# Minibinder design against a nitroreductase family deazaflavin-dependent oxidoreductase from Actinomycetes

Target sequence: MTVVDIRETNRRVIEQFRAGGEVEGMHRERLALLTTTGRLSGEPRTVPMMVHRDGERWLVVASNIGAPHHPDWYLNLEADSRVRVEVDGRSFDAEALPLLGADYVRTWTELEKEYPFLADHQAKARQARRVIPIVELSEED

Starting binder: MKTAWELFQEGYAKEKDLEKLLALADAKAHYYYREYRATSSPEAKLRYYYLSNSYHIAIKIVINLIEKEKQ

Backbone model:
Amino acid sequence: MTVVDIRETNRRVIEQFRAGGEVEGMHRERLALLTTTGRLSGEPRTVPMMVHRDGERWLVVASNIGAPHHPDWYLNLEADSRVRVEVDGRSFDAEALPLLGADYVRTWTELEKEYPFLADHQAKARQARRVIPIVELSEED
Amino acid sequence: MKTAWELFQEGYAKEKDLEKLLALADAKAHYYYREYRATSSPEAKLRYYYLSNSYHIAIKIVINLIEKEKQ
């Protein structure tokens, strides 16, 4: 699959998600749209991704399938933490807050139990001295 | 180059209170993340990134020791 094919797939998923119907091959309740500000362009960038509910927190994981570098959406929110979130039939502005320290470590342990494939992703990322971020999407207002 | 755990052990080798060790390692992870965010020097940024992440490793080790003592 080419870069163009990935962008077309994402565009289709976004359209399906916003329409409120079925999103082919996905559990709608595990999906969110995250809109960040492009750190170079200044333009909004919307990406569909898996989302996890941890009590009252919405969490996203910047796994990038264990690649040696962070996904662009994470780099964008590092530069500008103000994001837009579409999840669970809601749309809201949020502050994107990477988890740190003991909270990160404990949360990662729990996420590995729920999503065992994350262990393989983290092992691959660590070969490039990358630690996969966990980001809390904290609703503003 | 020494790991964050090795450096942490050298500085706190005599501390036996695991909850206190956890709090110290947690503070270090936060401190170096703040430094990573504050600096514009690419070399310093990379150094602080690695330091912060290395203290997350130290935190994991201490958490595992705490859990082992509860068994």

All structures and binding changes here came from computational prediction, not measurement.

## 1. H30Q/Y33W/N53L

H30Q/Y33W/N53L was predicted to be severely damaging. In the starting binder, H30 and Y33 of helix 2 rested against target loop residue L100, and N53 of helix 3 lay against target V131. The mutant could not be placed reliably. Replacing the two rings around L100 may have spoiled their fit, but N53L could also have been responsible.

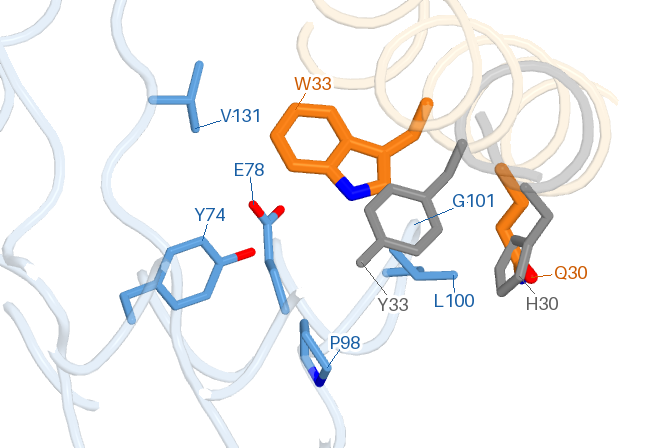
Y33W and H30Q near target residues including P98, L100 and V131, with old side chains gray, new ones orange and the target blue. The close-ups each come from a single predicted structure, whose polar contacts are dashed; the discussion ignores those that don't recur across predictions.

## 2. Y36R

Y36R, in helix 2, was expected to help. The tyrosine had leaned on and hydrogen-bonded to E78, in a target helix, whereas arginine formed a salt bridge with it. Pairing opposite charges probably outweighed the loss of a contact between binder H56 and target V105. This design became the parent sequence.

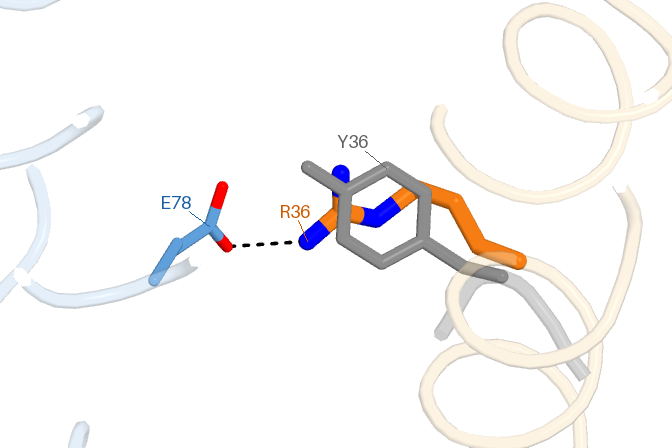
Y36R beside target E78.

## 3. D26S/R37L/Y49F

The prediction for D26S/R37L/Y49F was that it would hurt badly. Binder D26, R37 and Y49 had hydrogen-bonded to the target backbone at A102, E78 and V131, respectively. Serine is shorter than aspartate, and leucine and phenylalanine lack polar side-chain groups, so those anchors may have been lost. No dependable binding geometry emerged to confirm this.

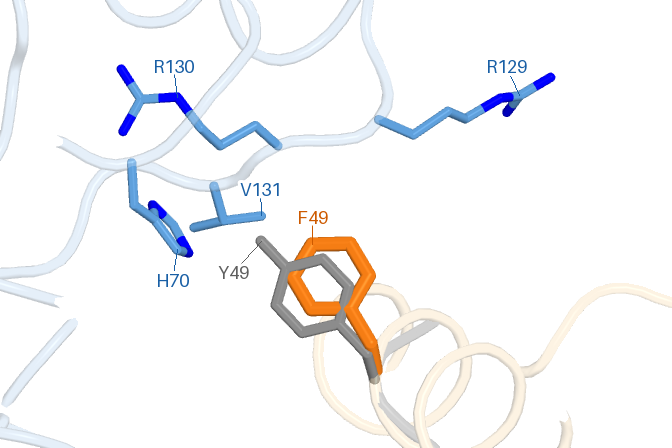
Y49F with target H70, R129, R130 and V131.

## 4. L24K/Y50N/S52K

L24K/Y50N/S52K was expected to hurt. In helix 3, Y50 had lain against target loop residue R129, a contact the smaller asparagine did not maintain. The new K52 only grazed target L100, which binder H56 now also contacted. Position 24, in helix 2, had no lasting target contact either way. Losing the R129 contact or disturbing the binder's own packing could have explained the decline.

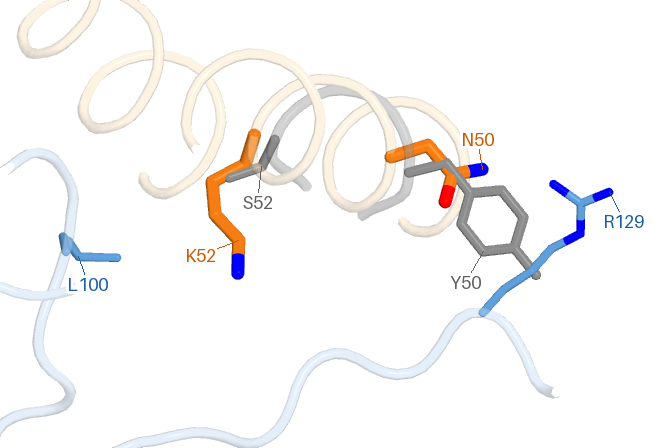
Y50N and S52K with target L100 and R129.

## 5. L22V/R36Q/R37L

L22V/R36Q/R37L, all in helix 2, was predicted to be highly damaging. Neutral Q36 only brushed target E78 in place of the salt bridge, and L37 rested against E78 without arginine's backbone hydrogen bond. V22 kept a faint contact with target A102 but not R106, and the binder shifted on the target. Removing both positive charges beside the glutamate was the likeliest cause.

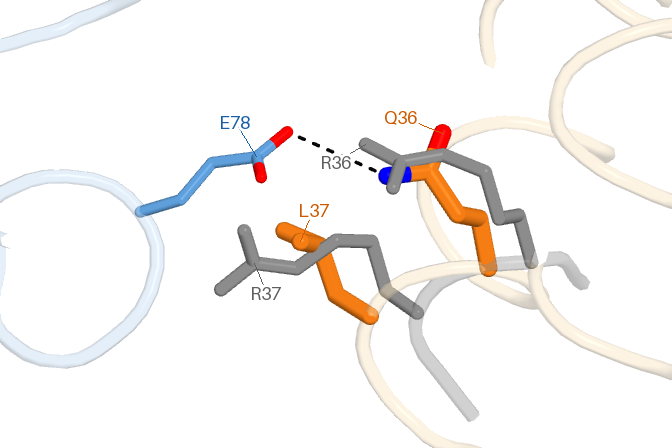
R37L and R36Q beside target E78.

## 6. Y33I/R36K/I63V

A large loss of binding was predicted for Y33I/R36K/I63V. The mutations removed an aromatic ring from target L100, changed the salt-bridge partner of target E78, and shortened a helix 3 side chain that had covered target A102, V105 and R106. Lysine kept the charge, but without a credible complex its ability to replace arginine remained unknown.

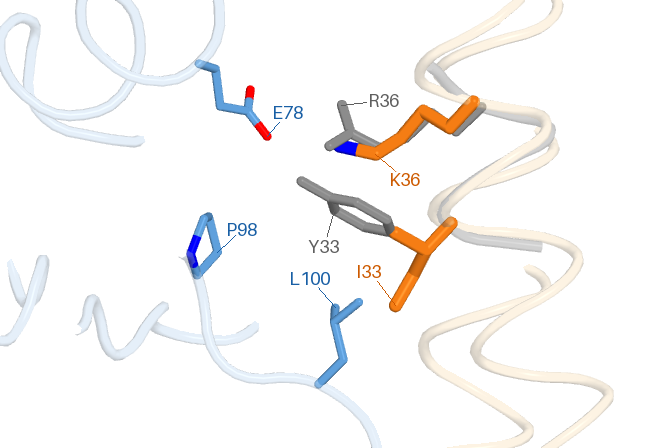
Y33I and R36K overlaid on the parent's pose, with target E78, P98 and L100.

## 7. Y12L/L46E/A58Y

Y12L/L46E/A58Y was predicted to be advantageous. Neither position 12 in helix 1 nor positions 46 and 58 in helix 3 touched the target consistently, before or after. Elsewhere, binder H56 regained target V105, while Y50 loosened against target R129. The contacts did not clearly explain the gain, which may have reflected how the helices settled together. All three mutations were carried into the new parent sequence.

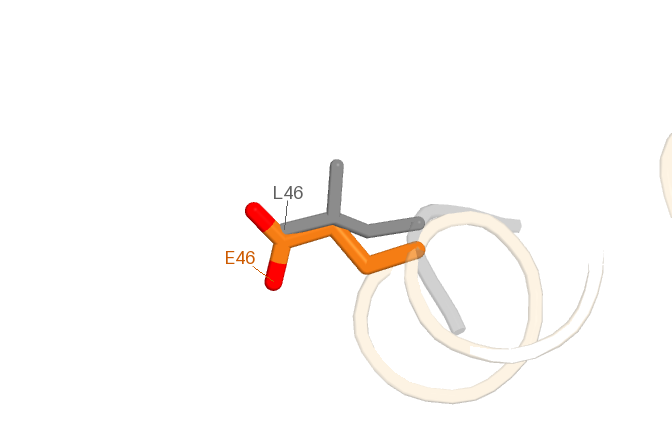
L46E, with no target residue close enough to be drawn.

## 8. Y50N

Y50N alone was predicted to be tolerated, with essentially no change. In this parent, Y50 only skimmed target R129, and asparagine made no persistent contact. The ring apparently contributed little by this stage. The parent sequence was kept.

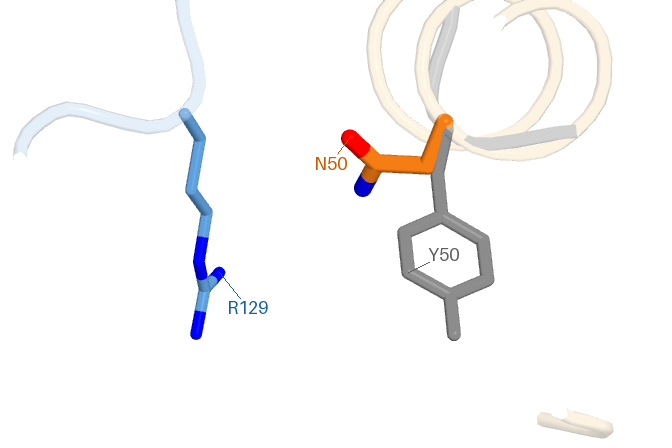
Y50N near target R129.

## 9. A25L

A25L, in helix 2, was expected to hurt severely. Neither residue had a sustained target contact, yet binder H56 lost its hydrogen bond and packing with target G101, and I63 lost target A102. The bulkier leucine may have crowded the binder's helices and displaced the interface residues of helix 3.

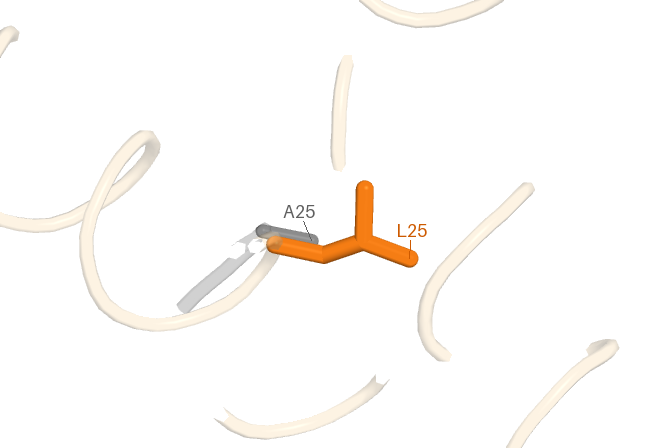
A25L, with no target residue near enough to be shown.

## 10. L22R/I59K/I63M

L22R/I59K/I63M was predicted to do major damage. Binder I59 and I63 had together covered target G101, A102, V105 and R106, with L22 at the fringe near A102 and R106. No reliable arrangement was found for the mutant. Lysine plausibly suited the nonpolar patch poorly, and R22 may have been repelled by target R106.

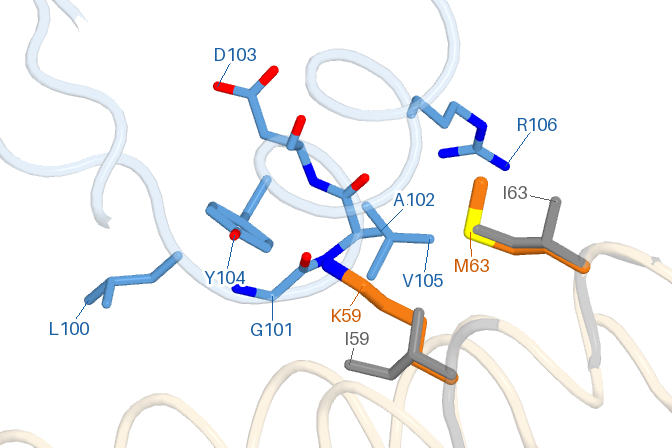
I59K and I63M overlaid on the parent's pose, with target residues L100 through R106.

## 11. Y50N/S52K/S54D

Y50N/S52K/S54D, all in helix 3, was expected to make little difference, and the parent sequence stayed. N50 brushed target R129 much as tyrosine had, K52 grazed target L100, and position 54 remained without a steady contact. Binder H56 again picked up L100. The contrast with design 4 pointed to L24K or that parent's firmer Y50 contact as the earlier problem, although S54D could have compensated here.

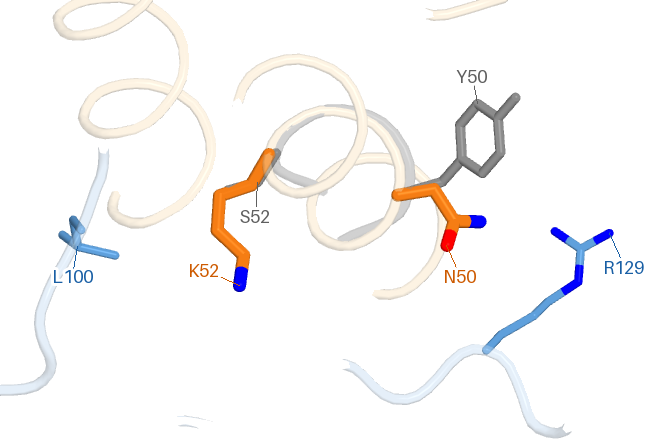
Y50N and S52K near target L100 and R129.

## 12. D26L/Y33N/H56Y

D26L/Y33N/H56Y was expected to hurt greatly. Leucine could not reproduce D26's hydrogen bond to the target A102 backbone, and asparagine offered target L100 less surface than tyrosine. H56 had hydrogen-bonded to the target G101 backbone while nestling against G101, Y104 and V105, a site perhaps too tight for tyrosine. The mutant's placement was too uncertain to separate these effects.

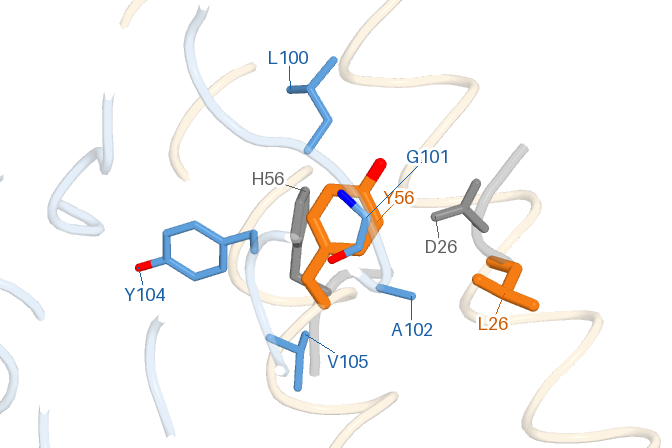
H56Y and D26L with target L100, G101, A102, Y104 and V105.

## 13. H30Q/R37F/I59T

For H30Q/R37F/I59T, the predicted effect was strongly damaging. Binder H30 had rested on target L100, R37 had bonded to the target E78 backbone, and I59 had covered target G101, A102 and V105. The mutant yielded no trustworthy complex. Phenylalanine cannot donate that hydrogen bond and threonine offers less nonpolar surface, so H30Q was not necessarily at fault.

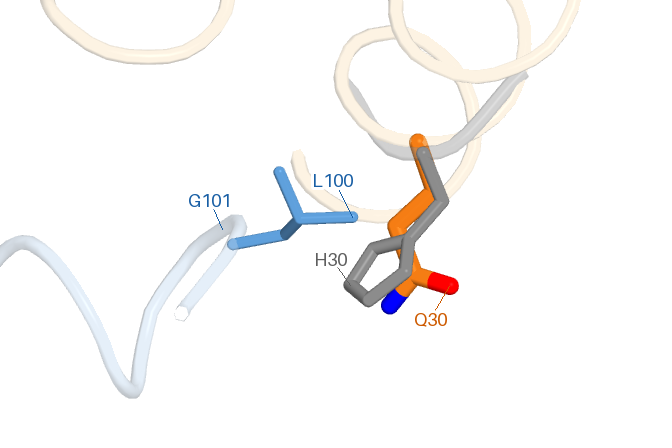
H30Q overlaid on the parent's pose, with target L100 and G101.

## 14. N53Y/H56Q/I59W

N53Y/H56Q/I59W was predicted to be very damaging. These helix 3 positions had met target V131 and the surface around G101 and V105. Tyrosine and tryptophan may have been too bulky there, while glutamine can hydrogen-bond but lacks histidine's flat ring. The binder's position could not be established, leaving these explanations tentative.

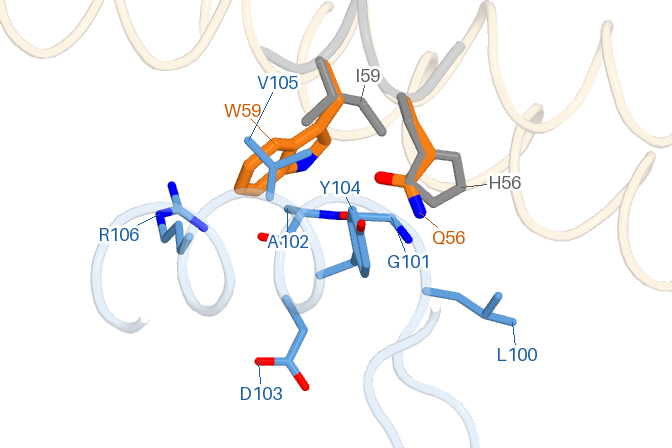
H56Q and I59W overlaid on the parent's pose, with target residues L100 through R106.

## 15. L22K/A29N/R36Y

L22K/A29N/R36Y, in helix 2, was expected to hurt substantially. Where A29 had only skimmed target G101, asparagine pressed against it and hydrogen-bonded to its backbone, while binder H56 lost both of those interactions. Y36 traded the salt bridge with target E78 for a hydrogen bond and packing, and K22 only brushed target A102. N29 seemed to compete with H56, probably compounding the loss of the charge pair.

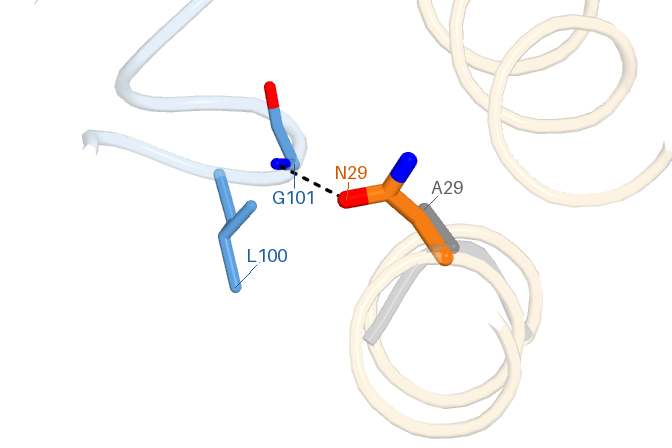
A29N beside target L100 and G101.

## 16. R37M/N53Y/I59R

Predictions marked R37M/N53Y/I59R as severely damaging. Methionine could not supply R37's hydrogen bond to the target E78 backbone, tyrosine added bulk beside target V131, and arginine introduced a charge where isoleucine had covered target A102 and V105. Any of these could have mattered, as no convincing bound structure was obtained.

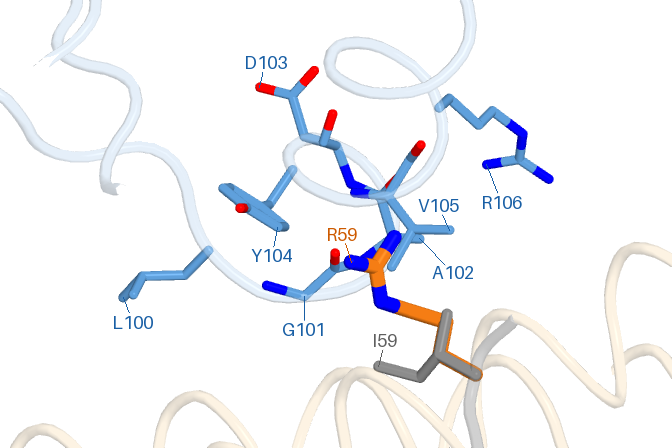
I59R overlaid on the parent's pose, with target residues L100 through R106.

## Best design and what the target favored

Design 7 was the best overall. It carried Y12L/Y36R/L46E/A58Y, had a confidently modelled interface, and was predicted to bind better than the starting binder.

Final sequence: MKTAWELFQEGLAKEKDLEKLLALADAKAHYYYRERRATSSPEAKERYYYLSNSYHIYIKIVINLIEKEKQ

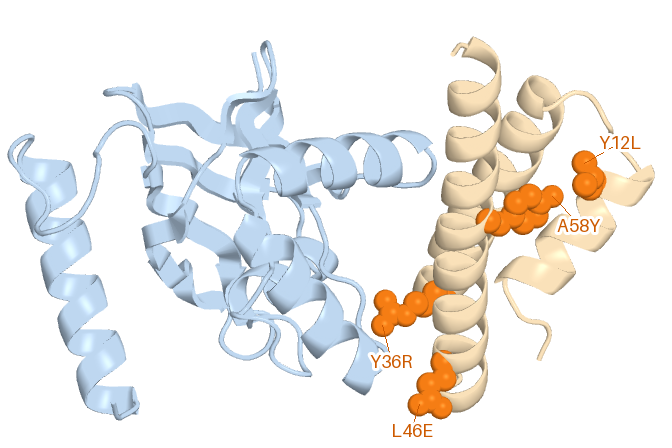
The final complex, with the target pale blue, the binder pale orange and side chains that differ from the start as orange spheres.

The predictions favored arginine over tyrosine at binder position 36, opposite target E78. They also favored keeping the side chains that hydrogen-bonded to the target backbone: D26 to A102, R37 to E78, Y49 to V131 and H56 to G101. Packing came from the rings of H30 and Y33 on target L100, compact N53 on V131, and nonpolar I59 and I63 on A102 and V105, with K60 also against V105. Apart from position 36, these were mutated only in combination, if at all, so their individual requirements remained inferences.

Binder positions 50, 52 and 54 appeared permissive in the final background. The predictions argued against extra bulk at position 25 and, less directly, against a rival to H56 at position 29, charged or bulky residues at position 59, and removing the positive charges facing target E78.